# Fitting a minibinder to an NAD(P)-binding domain

How does a small protein cover a surface where greasy side chains lie among charged groups and exposed backbone? Burying nonpolar surface is favorable, but a polar group taken out of water generally needs a new partner. This is the problem posed by a site on an NAD(P)-binding domain-containing protein from leotiomyceta.

Target sequence: MKVLLLGVTGNVGSRLLPALIAHKHQIVGYVRSPNKLSAQVKSNLDSIVVGSATDSAAIKAAILIHNCDAVVNAAGVAAKTPFHSAGDFPAIFAAVVKAATEAGRERKAPIRCWLMSGFGILDHPKKPHLFVDYIPLFPTHKPNYQLIKSYAADDLAWSLFCANELIPKYDTPQYPAPADCSANNLVVQADSPPAWSNKFCKIPLIGGYLNVMAQAQEYFAVLENIVDMIAADLEKGLNSEYVGKRVGVKEKSKFQ

The binder has 63 residues, with two helices, a connecting loop and a C-terminal tail.

Starting binder sequence: GKFDPEAYRQASKSFMQGMIDKLIAIAEEAFASGIYSPELADEVLAELEKIKARDPNPPHFGE

Backbone model:
Amino acid sequence: MKVLLLGVTGNVGSRLLPALIAHKHQIVGYVRSPNKLSAQVKSNLDSIVVGSATDSAAIKAAILIHNCDAVVNAAGVAAKTPFHSAGDFPAIFAAVVKAATEAGRERKAPIRCWLMSGFGILDHPKKPHLFVDYIPLFPTHKPNYQLIKSYAADDLAWSLFCANELIPKYDTPQYPAPADCSANNLVVQADSPPAWSNKFCKIPLIGGYLNVMAQAQEYFAVLENIVDMIAADLEKGLNSEYVGKRVGVKEKSKFQ
Amino acid sequence: GKFDPEAYRQASKSFMQGMIDKLIAIAEEAFASGIYSPELADEVLAELEKIKARDPNPPHFGE
């Protein structure tokens, strides 16, 4: 696909780029500060568009001018604490959703869109709640999910990657993408975490809290595996089973 | 101000450790009062200490 990538210089975005190249996508980088791009990064971008990630009109124009059929949003200002809202992360999320939806309507085909989100908005497998309703950490992700979940596939072919901690295997982005990191290292599941255990739930007093905190720890993932999963899924385009879904993963090594 | 990944990591670690310390205290009281067996108390406290020892990673997304 032709992909507009936001957050190219960030932890996730810098590893998305080699993964997208490995899956033979063409990448348009949407950046605020092009002078921060290395020669390696510039050589791997089909085009560079300069703009703010909160500028929906500029994002939309970039999609349409460069004939992108997909958007990956890895841009964001992290929360200052687990209980405080991220800086402009909600504004970025809303700007990308608006831009991609409007571009899809104008070109008469929905944009395929992956957006980074948080583990807390996955469904608890045994209770009628999101995890964030148990432990209200990273409060930005729930309103972002509330915003996007009303969008039908014909309006926006969205997927939310519901990240827990993403641990890079390599200290720096690798070119080519590392052969030992792939989607095949992951179990991938829509809307709830794969292979969730309620091992501690029946423990009196603190069992519910202990279980969520302990099991969520089992969902830390290798960053290079995650970005390969997104890049591989983009090859499916609008036929992806994850259109309109929250997406959780578990490392296959965690089943041992 | 500008996002500081290390400041975020330390604040998150300090907060999570504070929450875990409260759960450890509850588990210790449950053992002392007989609600937890010695085996259950050992398992619960071992798991809480494992969670407490984790260093939080930087946020999943870029700046």
């Amino acid at each position: 696909m032709k992909v507009l990538l936001l957050g190219v210089t960030g932890n996730v975005g810098s590893r998305l780029l080699p993964a997208l190249i490995a899956h033979k996508h063409q990448i348009v980088g949407y950046v605020r500060s092009p002078n921060k791009l290395s020669a390696q990064v510039k050589s791997n971008l089909d085009s560079i568009v300069v703009g703010s990630a909160t500028d929906s009109a500029a994002i939309k124009a970039a999609i349409l001018i460069h004939n992108c059929d997909a958007v990956v949003n890895a841009a964001g200002v992290a929360a200052k604490t687990p209980f405080h809202s991220a800086g402009d992360f909600p504004a970025i999320f809303a700007a990308v959703v608006k831009a991609a939806t409007e571009a899809g309507r104008e070109r008469k085909a929905p944009i395929r869109c992956w957006l980074m989100s948080g583990f807390g908005i996955l469904d608890h497998p045994k209770k009628p709640h999101l995890f964030v309703d148990y432990i209200p950490l990273f409060p930005t992700h729930k309103p972002n999910y509330q915003l996007i979940k009303s969008y039908a596939a014909d309006d926006l072919a969205w997927s939310l990657f519901c990240a827990n901690e993403l641990i890079p295997k390599y200290d720096t982005p690798q070119y080519p993408a590392p052969a030992d990191c792939s989607a095949n290292n992951l179990v991938v599941q829509a809307d709830s975490p794969p292979a969730w255990s309620n091992k501690f739930c029946k423990i009196p007093l603190i069992g519910g809290y202990l279980n969520v905190m302990a099991q969520a720890q089992e969902y830390f993932a290798v960053l290079e595996n995650i970005v390969d999963m997104i890049a591989a899924d983009l090859e499916k385009g609008l036929n992806s089973e994850y259109v309109g879904k929250r997406v959780g993963v578990k490392e296959k090594s965690k089943f041992q | 101000g500008k996002f500081d990944p290390e400041a975020y990591r330390q604040a998150s670690k300090s907060f999570m450790q504070g929450m875990i310390d409260k759960l450890i205290a509850i588990a210790e009281e449950a053992f002392a009062s007989g609600i937890y067996s010695p085996e259950l108390a050992d398992e619960v406290l071992a798991e809480l200490e494992k969670i407490k020892a984790r260093d939080p990673n930087p946020p999943h997304f870029g700046e």

The structures and binding outcomes described here are all computed, and none is measured. Each candidate is compared with the working design, the best so far, which at first is the starting binder.

## Helix 1 and the connecting loop

What does A30Q, near the end of the binder's helix 1, do to binding?

Result: It is predicted to weaken binding greatly. Binder A30 only grazes target L205, yet with glutamine there the binder has no reliable placement. The position may lack room for a longer, polar side chain, although the light original contact does not establish the cause.

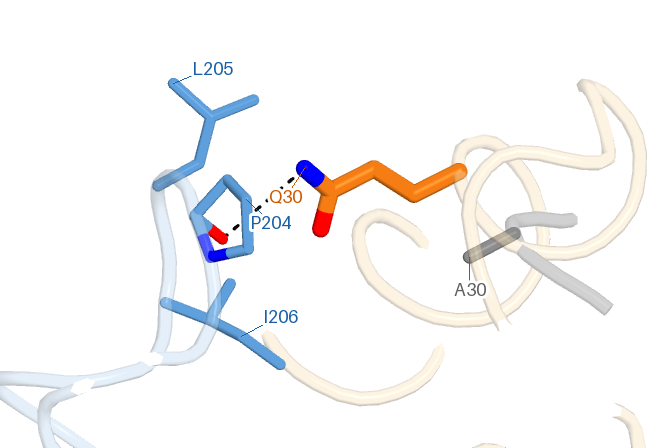
A30Q beside target P204, L205 and I206, with the old side chain gray, the new one orange and target residues blue. Here and below, any dashes link polar atoms that lie close in one sampled model; the description keeps to bonds found in a majority of the models.

How does L23W, within helix 1, compare with the working design?

Result: Computed binding goes down sharply. Binder L23 rests against target I206, a natural pairing of aliphatic groups, whereas the tryptophan candidate yields no dependable complex. Its rigid double ring may be hard to accommodate here.

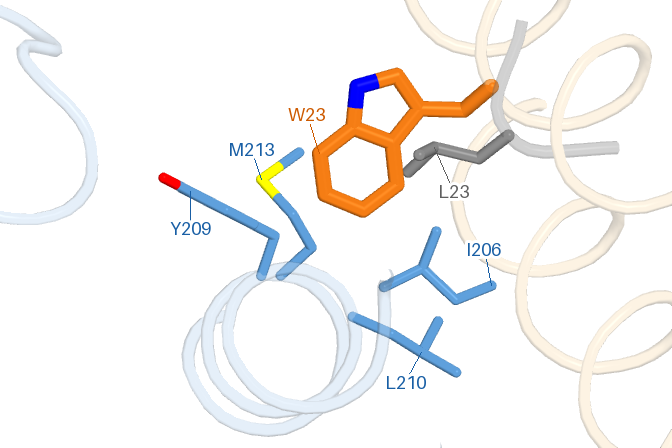
L23W with target I206, Y209, L210 and M213.

What follows from Y36Q in the connecting loop?

Result: Predicted binding is far weaker. Binder Y36 lies against target I203 and P204 and hydrogen-bonds to the backbone of that proline. Glutamine can also donate hydrogen bonds, but this candidate cannot be placed with confidence, suggesting that tyrosine's ring or reach matters.

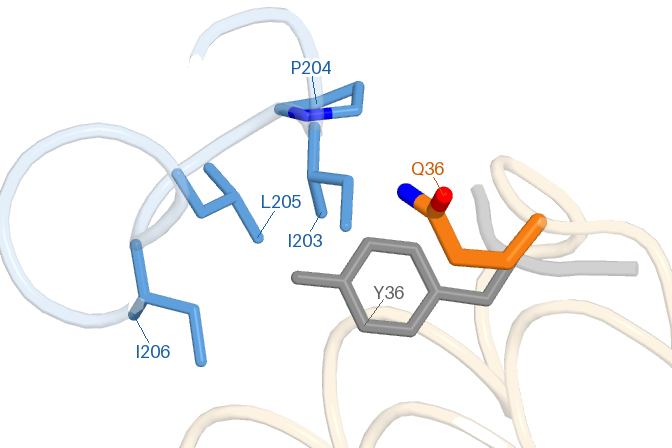
Y36Q, laid onto the earlier design's pose, with target I203, P204, L205 and I206.

## The tail and helix 2

Does H60Y, in the binder's tail, alter binding?

Result: Computed binding stays about level. Binder H60 contacts target L166 and hydrogen-bonds to its backbone, while tyrosine merely brushes target N11 and V12. Elsewhere, binder F61 gains target V12 and binder E43 loses target F200. The histidine's hydrogen bond appears dispensable, or its loss is offset.

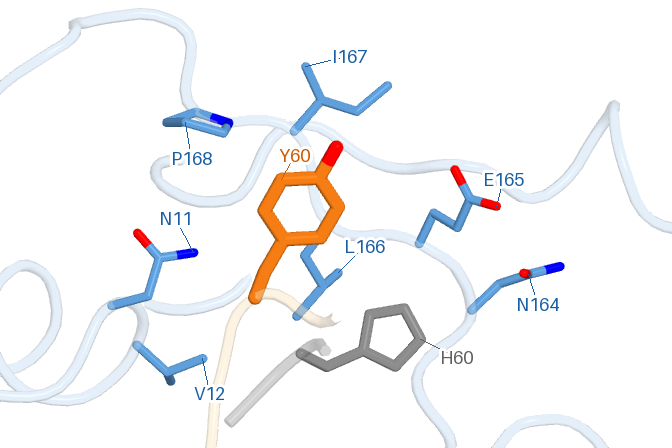
H60Y among target N11, V12, E165 and L166.

What happens with P56L, earlier in the tail?

Result: Predicted binding is essentially unchanged. Proline and leucine both skim target E165, and binder E43 again loses target F200. A greasy side chain presumably has little to gain at the edge of a carboxylate.

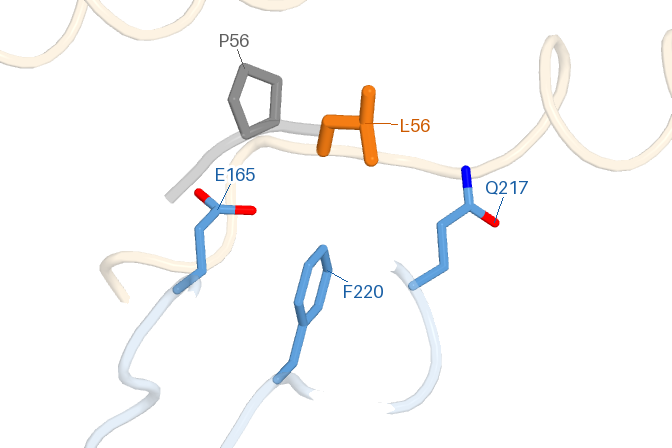
P56L near target E165, Q217 and F220.

How does E47L, which removes a charge from helix 2, fare?

Result: It makes little difference to computed binding. Both side chains meet target F200, L210 and A214, so glutamate's methylene groups may already supply the useful nonpolar contact. Binder F61 picks up target V12, while binder E43 parts from target F200.

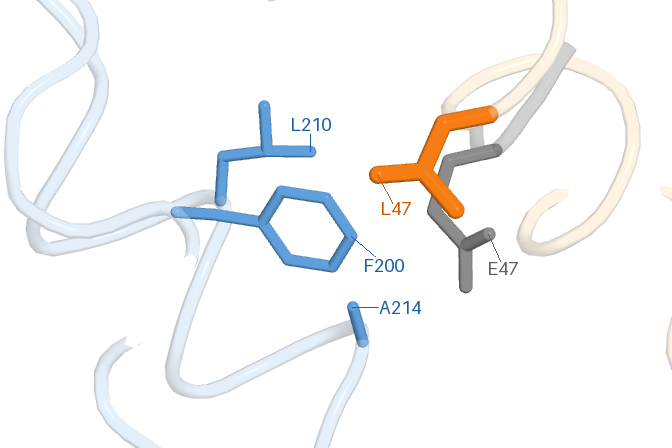
E47L with target F200, L210 and A214.

## Along helix 1 to the loop

What is the effect of L23Y in helix 1?

Result: Predicted binding holds roughly steady. Tyrosine keeps leucine's contact with target I206 and also reaches target Y209, without evident benefit. Since an aromatic ring is tolerated, the trouble with L23W probably lies in tryptophan's particular size or shape.

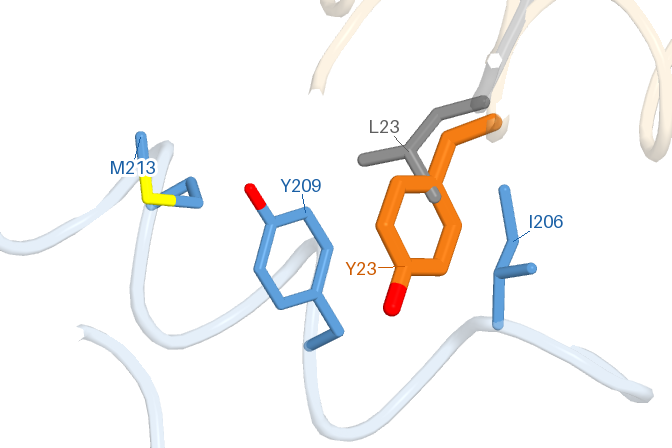
L23Y with target I206, Y209 and M213.

Does Y8F, which removes a hydroxyl early in helix 1, matter?

Result: Computed binding is about the same. Either ring sits against target A79, K80, T81 and F138, suggesting that the hydroxyl contributes little. Binder M19, I35 and P59 gain contact with target I135, L205 and A163 respectively, and binder E43 loses target F200, with no clear net effect.

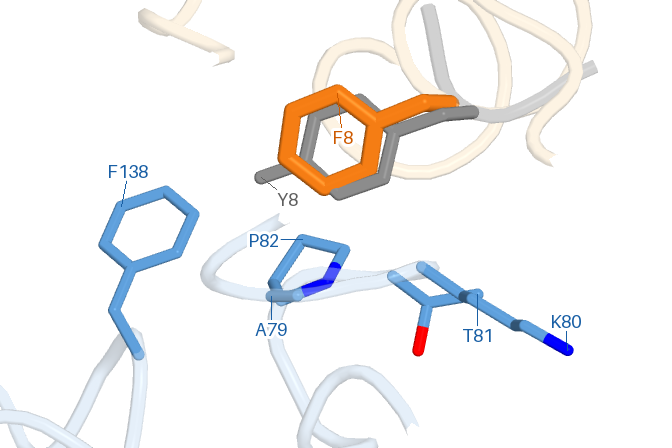
Y8F beside target A79, K80, T81, P82 and F138.

What does Y36W do in the connecting loop?

Result: It is predicted to weaken binding severely, and the starting binder remains the working design. Tyrosine's fit against target I203 and P204 gives way to a complex too uncertain to interpret. Taken with Y36Q, this suggests that the site suits a ring and a hydrogen-bond donor in tyrosine's specific geometry.

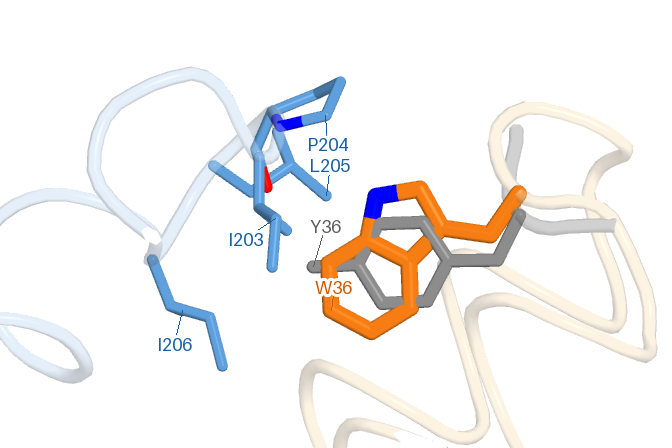
Y36W, laid onto the earlier design's pose, with target I203, P204, L205 and I206.

## Helix 2 and the residues beyond it

How does binding respond to R54H, just after helix 2?

Result: Computed binding goes up, and R54H enters the working design. Arginine forms a salt bridge with target E165 and touches target F220. Histidine still touches F220, and both hydrogen-bonds to E165 and lies against it.

Binder P58 and P59 now meet target F138 and N164 respectively, and binder F61 makes a backbone-to-backbone hydrogen bond with target N11. Packing is lost between binder S12 and target P82, and between binder N57 and target E165. The shorter side chain may let the tail settle more favorably, and an exposed salt bridge is often worth little because water competes for both charges.

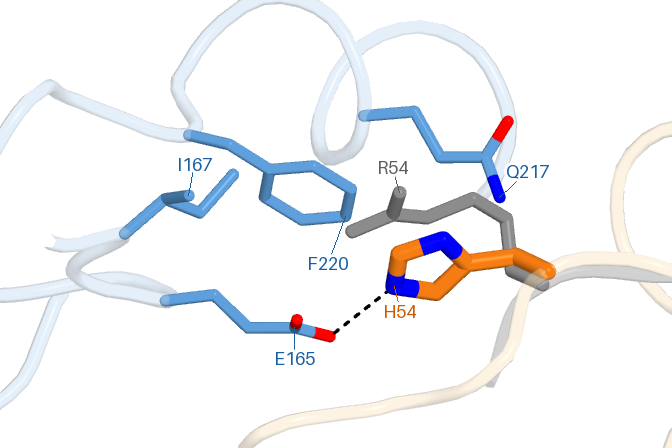
R54H with target E165, I167, Q217 and F220.

What comes of V44A in helix 2?

Result: Predicted binding falls steeply, so valine stays. Binder V44 spans target I203 and L210, and the alanine candidate has no trustworthy bound arrangement. Trimming the branched side chain probably leaves a gap in this hydrophobic patch.

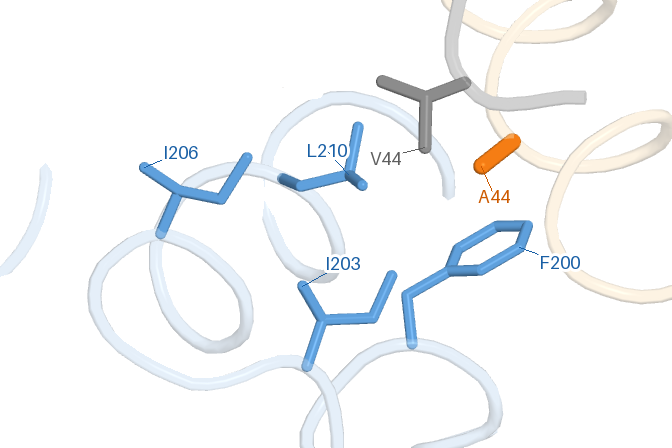
V44A with target F200, I203, I206 and L210.

How does F61E, near the tip of the tail, compare?

Result: It is predicted to weaken binding and is set aside. Binder F61 nestles among target V12, A74, A78, F89 and M116, with its backbone bonded to target N11. Glutamate only grazes target T9 and G10, and binder P58 and P59 lose target F138 and N164. The cost of burying a charge among nonpolar groups likely drives the residue out and disturbs the tail.

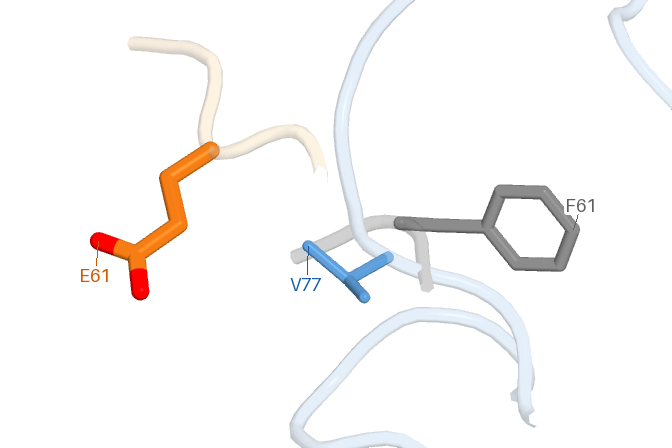
F61E near target V77, with the old binder laid onto the new pose.

## The binding face of helix 1

What does I26F, late in helix 1, change?

Result: Computed binding goes down markedly, and isoleucine is retained. Both residues contact target L205 and I206. However, binder L23 trades target I206 for M213, binder Y36 loses target I203, and binder S12 regains target P82. The ring may displace its neighbors, though these shifts do not clearly explain so large a drop.

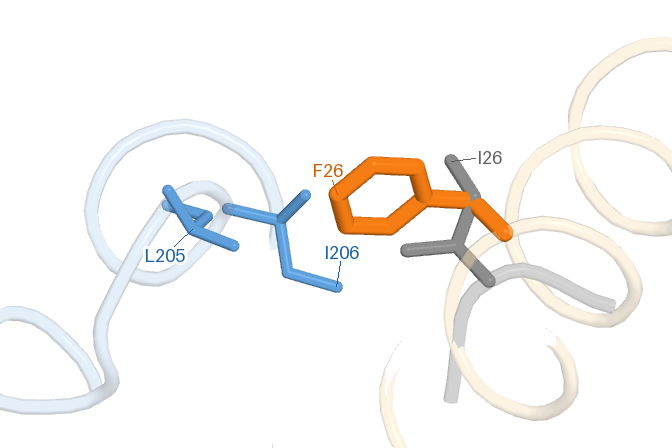
I26F against target L205 and I206.

What happens when Y8M puts a flexible side chain early in helix 1?

Result: The mutation is predicted to strengthen binding and joins R54H in the working design. Just before this change, binder Y8 contacts only target A79 and K80. Methionine meets these plus target T81, P82 and F138. Binder M16 also gains target I135 and M213, and binder M19 gains target Y209, while binder H54 loses target F220.

Given the neutral Y8F, flexibility seems a likelier explanation than hydroxyl removal, although the two mutations are made in different backgrounds.

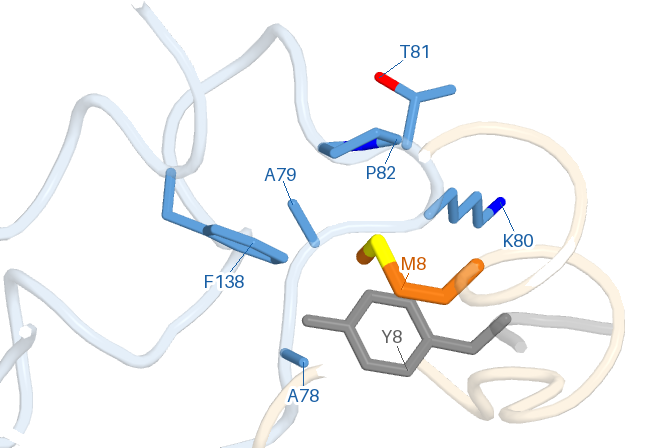
Y8M beside target A79, K80, T81, P82 and F138.

How does I20A, in the middle of helix 1, fare?

Result: Computed binding rises, and the mutation is carried forward. Binder I20 presses against target M213, which alanine scarcely reaches. Binder L23 now contacts that methionine, and binder A11 meets target F83. Removing bulk may let the helix seat better along its length.

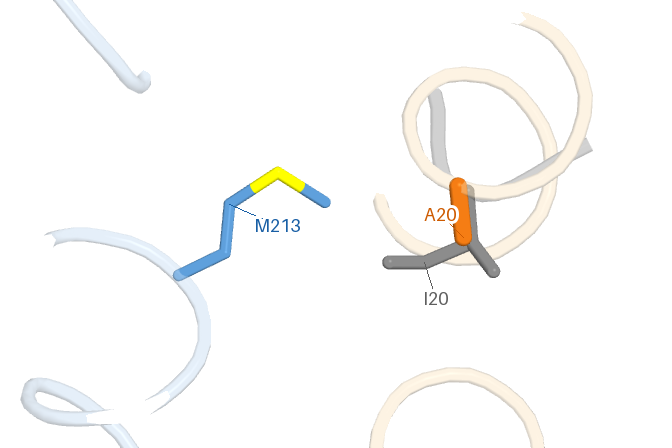
I20A next to target M213.

## The interface as a whole

The best design overall combines R54H, Y8M and I20A. It is predicted to bind far better than the starting binder, and its interface is modelled with confidence.

Final binder sequence: GKFDPEAMRQASKSFMQGMADKLIAIAEEAFASGIYSPELADEVLAELEKIKAHDPNPPHFGE

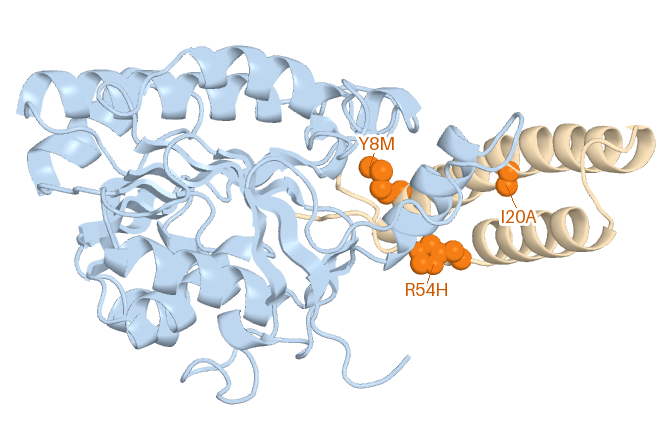
The final complex, with the target pale blue, the binder pale orange and the side chains changed by Y8M, I20A and R54H as orange spheres.

The predictions favor closely fitted nonpolar side chains against the target stretch from I203 to M213. On the binder, that means isoleucine at 26, valine at 44, leucine or tyrosine at 23, and small alanines at 20 and 30. Tyrosine at 36 adds a hydrogen bond to the target backbone.

Elsewhere, they favor flexible methionine at binder position 8 for the target loop around T81, hydrogen-bonding histidine at 54 for target E165, and phenylalanine at 61 for the pocket lined by target V12, F89 and M116. Binder positions 47, 56 and 60 each tolerate the substitution tried.

On the same computed evidence, a binder should avoid a charge like glutamate's at 61, shrinking V44, replacing Y36 with glutamine or tryptophan, and the added bulk of tryptophan at 23, phenylalanine at 26 or glutamine at 30.